# Editing a minibinder against inosine 5'-monophosphate dehydrogenase

Target, inosine 5'-monophosphate dehydrogenase from Planctomycetota (possibly a single domain): MCEKTFVTLTADDIMQRDIITISPSNTLRDAMSLLTENHVTGLPVVDQHSRCIGLISATDILNFEQEHCEESEEGNSEEARYYDPEKERWESIRLSSFALEEFGDVRVEEVMASSLLWVERETLVREVAAKMCEAGVHRILVLDEGGQLYGIISAVDFVRLVAGDTR

Starting binder, 76 residues: MSEIRIDLSGLSEDERLLLELFLMAIEEFRDYSSSSERDEFLRKFSPEIAEKFKKADEKFDFPALMEVMIEVIKSR

In silico complex, binder last:
């Protein structure tokens, strides 16, 4: 009989270990390439001392570009529009080549989330879930006090856990 | 206040945590994954659940999505 896992498993038991990381000195262009090429939604940012100092996601990059993007009369600026929920009008568009050229050299450290939410490997899965819900975050890092990165846990990992336990 | 609170009556504390995480996972899937990948993943629970999720997601029907996720959690 499979044991009920929510109160006996730890972060070490459910975390994803094969983690694609990026350097704080890398660019947004590099980050977008890694996100899309590896089919991941977020990249832990690891410095030259092997410490995880941040997390950057596709959403972070899109929000940065929306906040700093001005309409350009050069290129296809009309393709850089996005969905406006107040107007209920879908203007979603992929980033234009002009927007990437203008912001593509921005460094990851300027955009990343640097206030990290993390747990230790020994943290119980229930405590991990509670912490993610309380903070409203979709991902949480698994680190130690020295900043060593061991893994990452996402909300999807909990769905996967339930699917394995309930069948 | 525009904040929407999830009604968790009838769910245990652990089930309420799972529901909130499931809703977060769905939001992330909608943003970055194809609908076919989500449908295939959800078919692991049941074809009926996968169909309900697909219909609710296509219409951005948040109450219907909540009902589907509660059903998944209770079917555990």
């Amino acid at each position: 009989m499979c044991e009920k896992t929510f109160v006996t498993l730890t972060a070490d038991d459910i975390m994803q270990r094969d983690i694609i990381t990026i350097s704080p000195s890398n660019t947004l262009r590099d980050a977008m390439s890694l996100l899309t090429e590896n089919h991941v939604t977020g990249l832990p940012v690891v410095d030259q001392h092997s410490r995880c100092i941040g997390l950057i996601s596709a959403t972070d990059i899109l929000n940065f570009e929306q906040e700093h993007c001005e309409e350009s009369e050069e290129g296809n600026s009309e393709e850089a529009r996005y969905y406006d929920p107040e107007k209920e009008r879908w203007e979603s568009i992929r980033l234009s080549s002009f927007a990437l050229e203008e912001f593509g050299d921005v460094r990851v450290e300027e955009v990343m989330a640097s206030s990290l939410l993390w747990v230790e490997r020994e943290t119980l899965v229930r405590e991990v879930a509670a912490k993610m819900c309380e903070a409203g975050v979709h991902r949480i890092l698994v680190l130690d006090e020295g900043g060593q990165l061991y893994g990452i846990i996402s909300a999807v990992d909990f769905v996967r856990l339930v699917a394995g336990d309930t069948r | 206040m525009s904040e929407i609170r999830i009604d968790l009556s009838g769910l245990s504390e652990d089930e309420r945590l799972l529901l909130e995480l499931f809703l977060m996972a769905i939001e992330e899937f909608r943003d970055y994954s194809s609908s076919s990948e989500r449908d295939e993943f959800l078919r692991k629970f049941s074809p009926e659940i996968a169909e309900k999720f697909k219909k609710a997601d296509e219409k951005f029907d948040f109450p219907a999505l909540m009902e589907v996720m509660i059903e998944v959690i209770k079917s555990r």

The site on the target included helical stretches at C2–F6, R126–E134 and A155–A163. Beside them lay the G136–H138 loop, R139 on a strand, and the loop residues Y83, P85 and W90.

All structures here were predicted, and every binding outcome was computed from their interfaces rather than measured. Each variant was compared with the parent, the best design up to that point. The starting binder could not be placed reliably on the target, so its contacts were unknown.

## F41G

This edit stripped the side chain from F41, in the binder's second helix. The variant was predicted to bind worse than the parent. It had no reliable placement either, so contacts could not explain the drop, though glycine generally destabilizes helices.

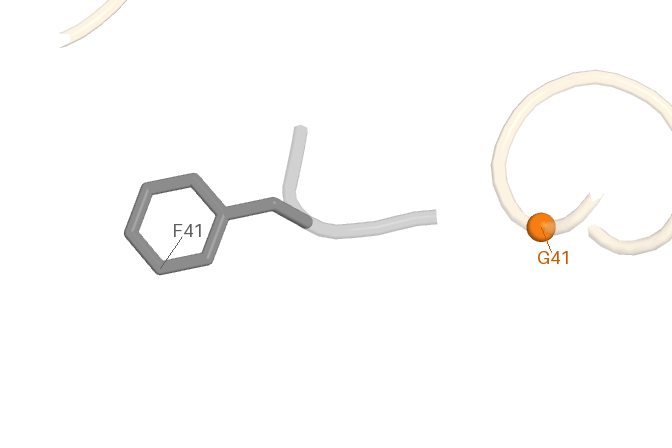
F41G, old binder overlaid on the new pose, in the close-up colours of gray (old side chain), orange (new) and blue (target, here too distant to draw). Each close-up shows one of several predicted models, with close polar atoms joined by dashes; the discussion ignores those that don't recur across predictions.

## F22H

F22, in the binder's first helix, became histidine. Scoring suggested poorer binding. The pose remained uncertain, but trading a hydrophobic ring for a polar one may have weakened packing.

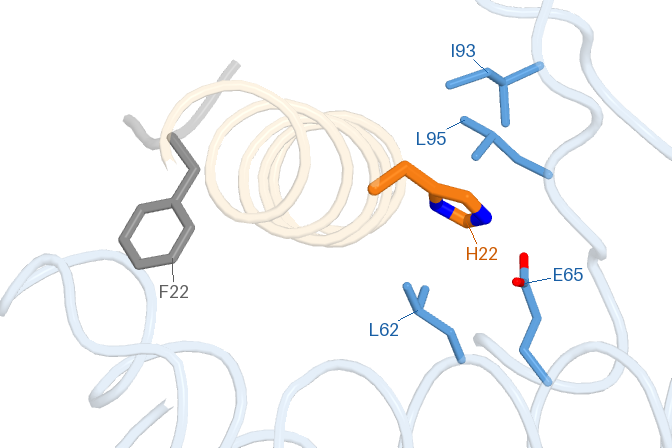
F22H, old binder overlaid on the new pose, with target L62, E65, I93 and L95.

## L18R

One turn earlier, the binder's L18 became arginine. The complex was predicted to be looser than the parent's. No trustworthy pose emerged; a charge may have been unwelcome on this hydrophobic helix face.

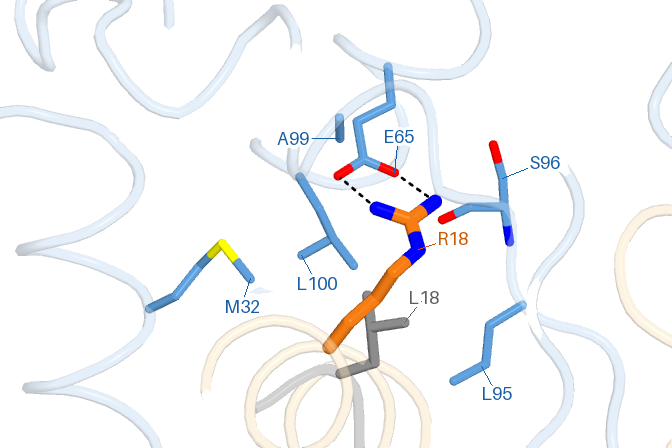
L18R, old binder overlaid on the new pose, with target M32, E65, L95, S96, A99 and L100.

## D14N

Near the start of that helix, the binder's D14 became its neutral amide. Introducing D14N left predicted affinity about the same, and the binder still had no settled position.

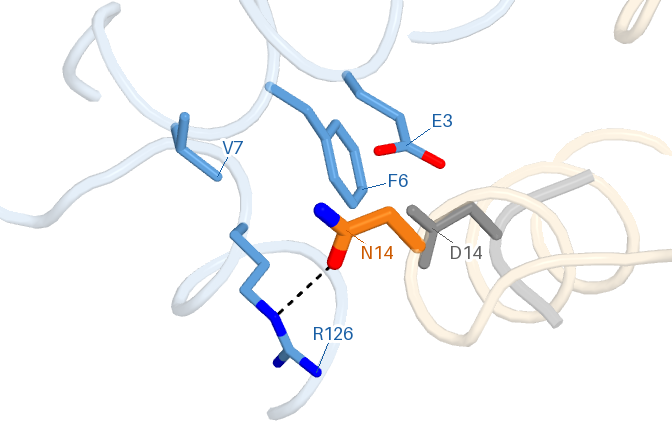
D14N with target E3, F6, V7 and R126.

## E27P

Proline replaced E27, late in the binder's first helix. The edit was computed to be roughly neutral for binding. Proline usually disrupts helices, but a tie between two poorly placed designs said little about tolerance.

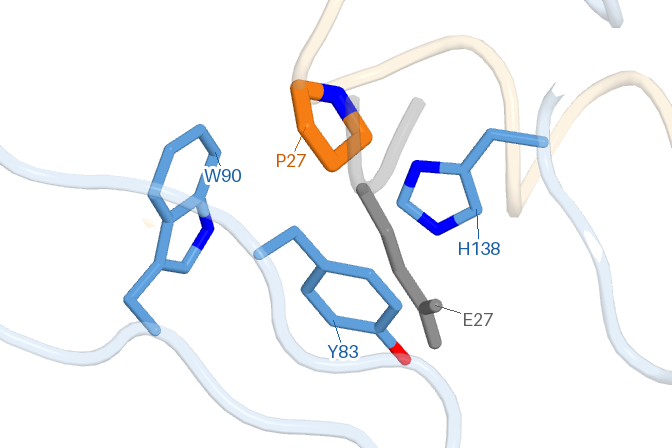
E27P with target Y83, W90 and H138.

## D14P+E28K+R76L

This variant put proline and a charge reversal into the binder's first helix and leucine at its C-terminus. The swaps were expected to leave a weaker binder. With three edits and no dependable structure, none could be singled out.

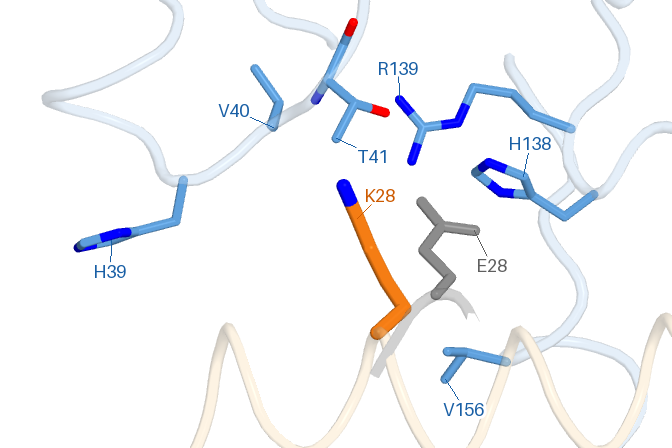
E28K with target H39, V40, T41, H138, R139 and V156.

## L21Y

L21, midway along the binder's first helix, became tyrosine. The variant was a worse predicted binder than the parent. Its placement stayed unresolved, so poor accommodation of the larger ring was only a guess.

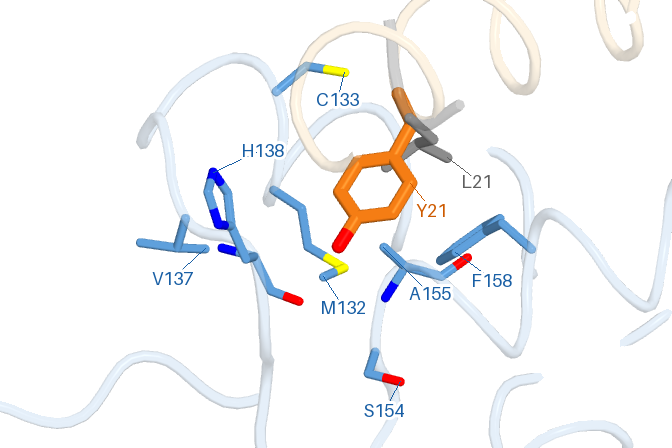
L21Y with target M132, C133, V137, H138, S154, A155 and F158.

## E28D

The binder's E28, also in the first helix, lost one methylene and kept its charge. Scoring pointed to better binding, and this variant became the parent.

The binder now had a credible pose, with D28 hydrogen-bonded to and resting against target H138. The shorter side chain plausibly held its carboxylate at the right distance from the imidazole, with less flexibility to lose on binding.

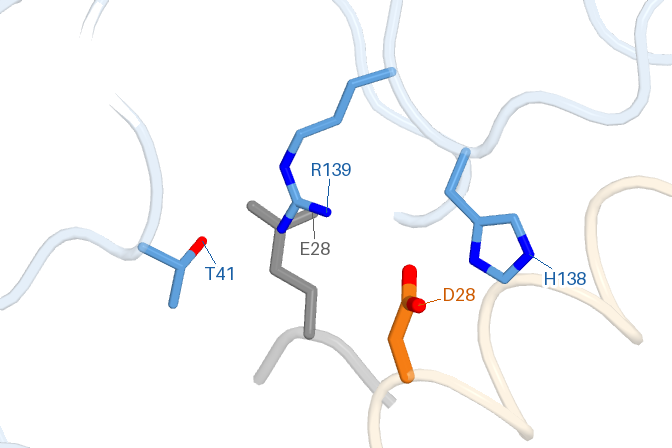
E28D with target T41, H138 and R139.

## D31N

D31, at the end of the binder's first helix, had no consistent target contact and became asparagine. The modelled complex was tighter than the parent's, so D31N was carried forward.

N31 only grazed target Y83. Elsewhere, binder D28 gained a salt bridge with target R139, and binder L17 met target F6. Removing a negative charge one turn from D28 may have helped the helix settle, making the benefit largely indirect.

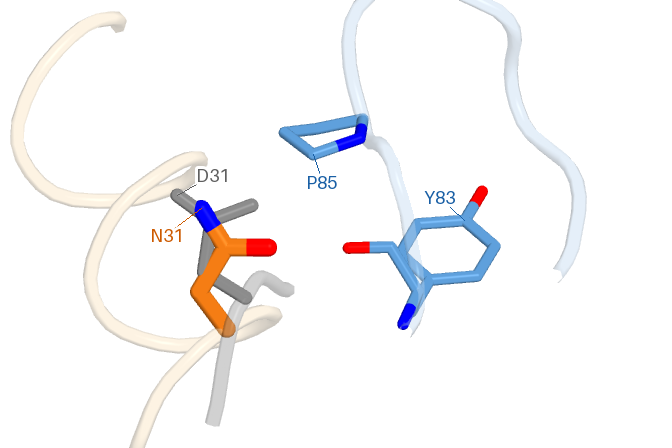
D31N, old binder overlaid on the new pose, with target Y83 and P85.

## F22N

In the parent, binder F22 lay against target F158, V159 and V162. Introducing asparagine there lowered predicted affinity sharply.

The binder lost its defined pose. A small polar amide probably could not cover this hydrophobic patch, a reading consistent with the earlier loss from histidine.

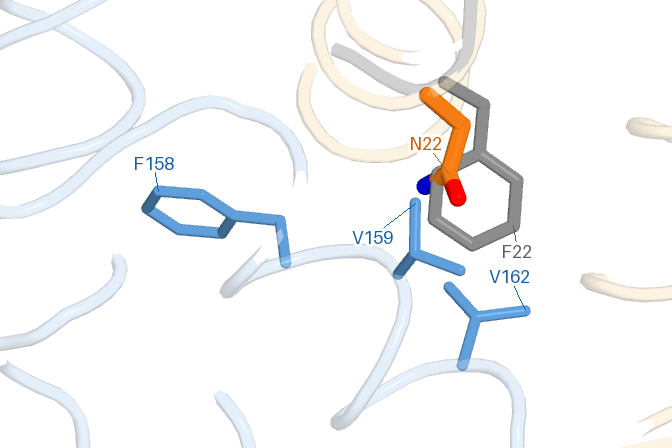
F22N with target F158, V159 and V162.

## R30F

The binder's R30, which only brushed target Y83, became phenylalanine. The edit was predicted to be detrimental to binding.

F30 found no lasting partner and the pose shifted. The ring apparently added exposed hydrophobic surface without pairing with the target's tyrosine.

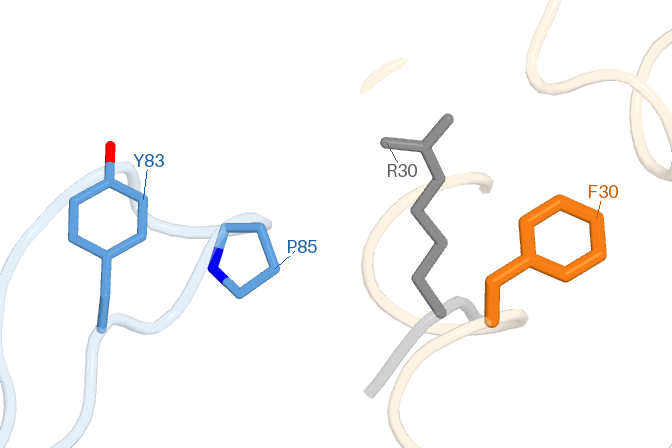
R30F with target Y83 and P85.

## E15V+L21W+R30M

Three first-helix residues changed together. Binder E15 and R30 had made glancing contact with target C2 and Y83, respectively, while L21 nestled among target A129, M132, C133 and F158. The swaps were expected to leave a far weaker binder.

No convincing pose remained. Tryptophan crowding the leucine's pocket would fit the L21Y result, but the other edits could also have contributed.

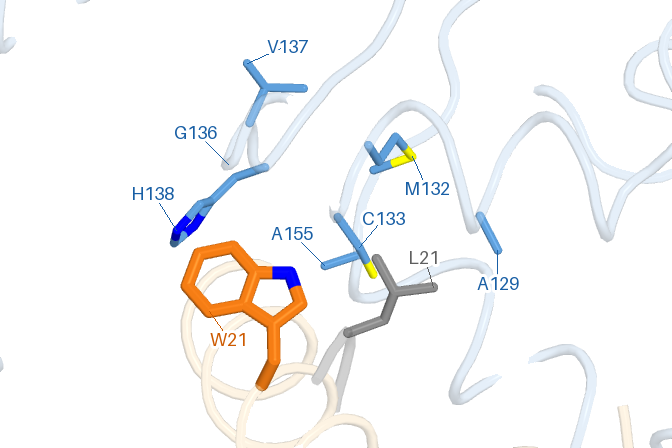
L21W, variant overlaid on the earlier design's pose, with target A129, M132, C133, G136, V137, H138 and A155.

## Y32R

Y32, in the loop after the binder's first helix, leaned on target T41 and was replaced by arginine. The variant was a poorer predicted binder than the parent.

R32 sat near target R160, suggesting charge repulsion. Binder L17 also lost target F6, and binder R76 lost its packing and backbone hydrogen bond with target V162.

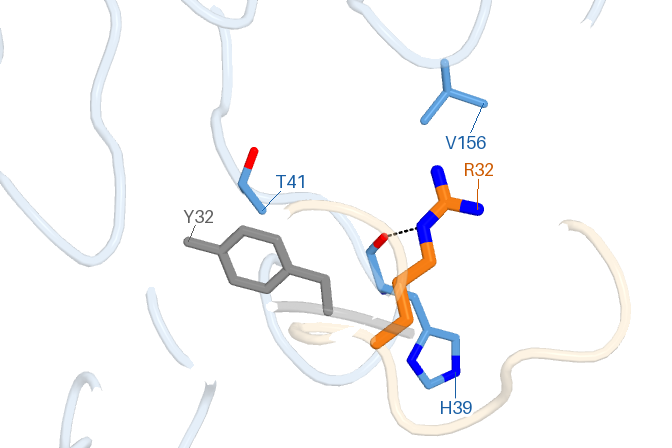
Y32R with target H39, T41 and V156.

## E20T

The binder's E20, resting against target C133, became threonine. Scoring suggested essentially unchanged binding, and the parent was retained.

T20 still reached C133, so that contact seemed not to need a carboxylate. The salt bridge from binder D28 to target R139 disappeared, as did binder F45's contact with target A163, without evident cost.

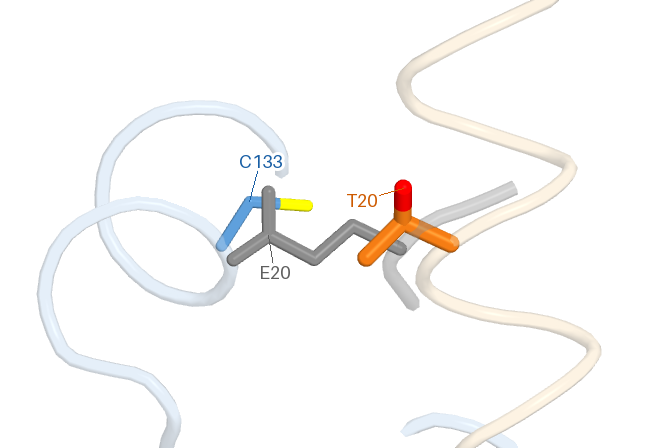
E20T with target C133.

## L18I+N31Q+F41Y

Before these edits, binder L18 touched target C2, F6, F158 and V162, N31 skimmed target Y83, and F41 lay on target V159 and R160. The variant's complex was predicted to be much looser.

I18 kept its partners except C2, Q31 reached target W90, and Y41 moved to target V156. Binder D14 also came near the like-charged target E3. Conservative-looking edits had apparently disturbed the fit, though their separate effects were unknown.

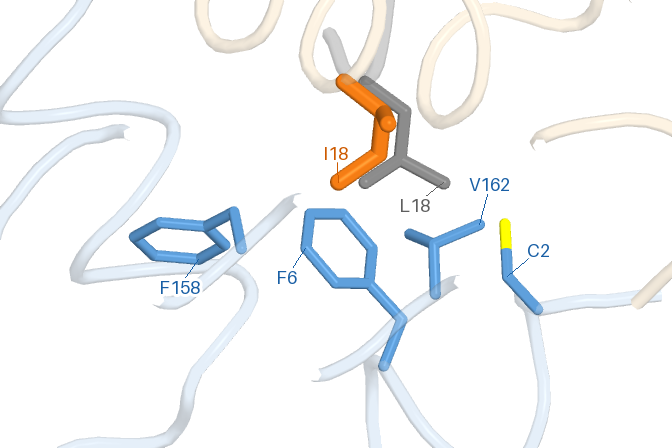
L18I with target C2, F6, F158 and V162.

## A25V

A25, in the binder's first helix, sat against target A155 and V156. Introducing valine lowered predicted affinity.

V25 additionally touched target V159, while binder L21 gained target A155 and binder M24 gained target V137 and A155. More contact did not mean a better fit: the branched side chain may have crowded the closely apposed helices, and valine forms helices less readily than alanine.

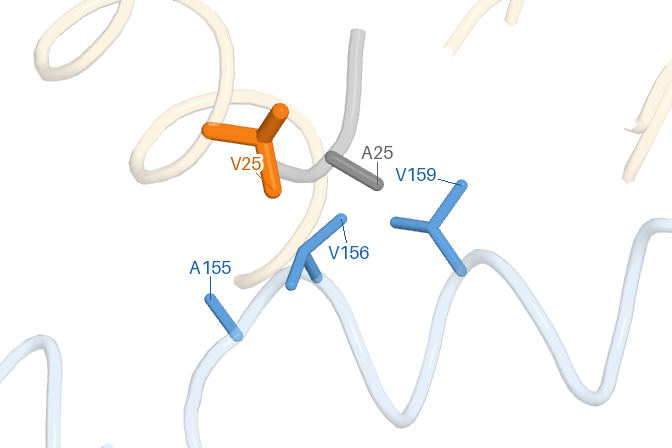
A25V with target A155, V156 and V159.

## L17R+K44I+R76N

Binder L17 had touched target F6, A129, A130 and C133, and second-helix K44 had formed a salt bridge with target D165. The binder's terminal R76 had packed against target M1 and V162 and hydrogen-bonded to both backbones. Together, the edits were predicted to be highly beneficial, and the variant became the parent.

R17 kept target A130 and C133, and N76 kept only its packing with target V162. I44 lay against target V159 and R160, while binder F41 let go of V159. Isoleucine may have extended the hydrophobic interface enough to outweigh the lost polar bonds, but no edit was tested alone.

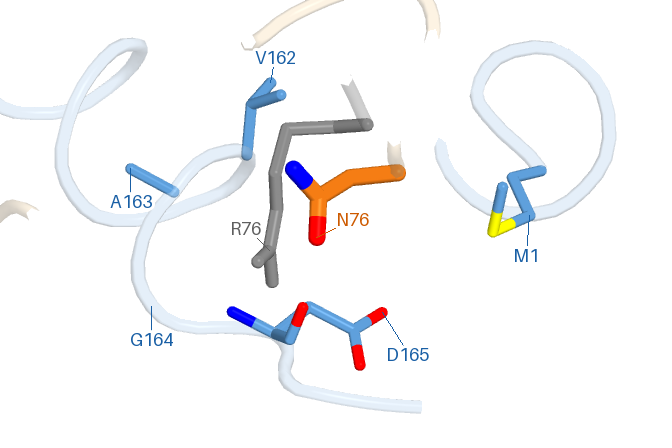
R76N with target M1, V162, A163, G164 and D165.

## E27Q

The binder's E27, lying against target H138, became glutamine. The swap was expected to leave an equally good binder, and it was not kept. Q27 held the same contact, suggesting that charge mattered little there.

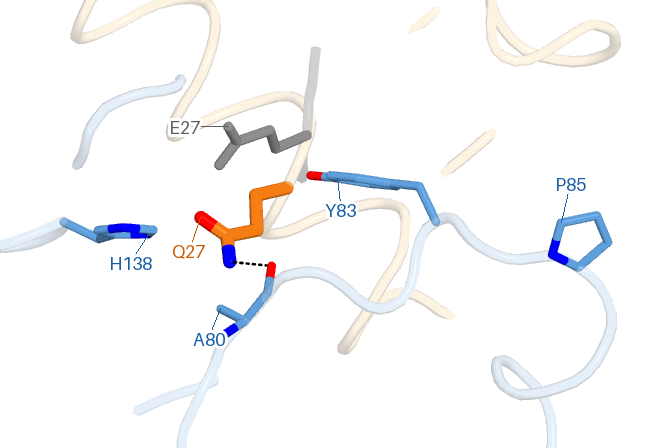
E27Q with target A80, Y83, P85 and H138.

## The resulting design

The best design carried L17R+E28D+D31N+K44I+R76N. It had a confidently modelled interface and was predicted to bind far better than the start.

Final binder: MSEIRIDLSGLSEDERRLLELFLMAIEDFRNYSSSSERDEFLRIFSPEIAEKFKKADEKFDFPALMEVMIEVIKSN

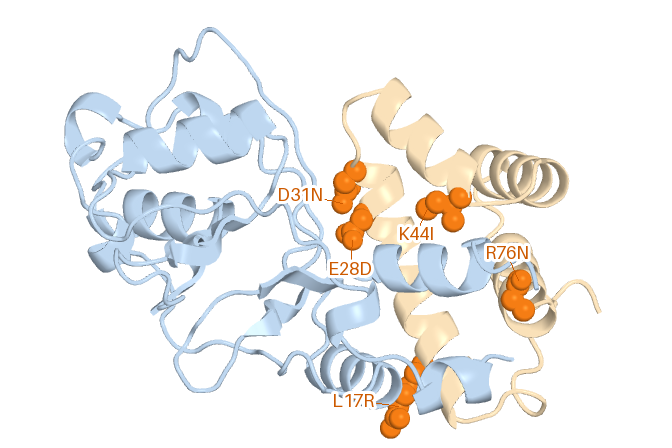
The final complex, target pale blue and binder pale orange, with side chains that differ from the start as orange spheres.

## What this target wants from a binder

The predictions favored a hydrophobic face on the binder's first helix: leucine at 18 against target F6, F158 and V162, leucine at 21 among target A129, M132, C133 and F158, and phenylalanine at 22 over target F158, V159 and V162. Small alanine at 25 suited target A155 and V156. Binder F41, I44 and F45 extended this surface from target V156 to A163, though I44 was supported only in combination.

At the polar edge, the predictions favored a short acid at binder position 28, facing target H138, and neutral asparagine at 31. Binder D14 formed a salt bridge with target R126 in the final model, but its value in that pose was untested. Binder positions 20 and 27 tolerated neutral polar replacements.

The predictions argued against polar or charged residues at binder positions 18 and 22, extra bulk at 21 and 25, phenylalanine at 30, glycine at 41, and a positive charge at 32, near target R160.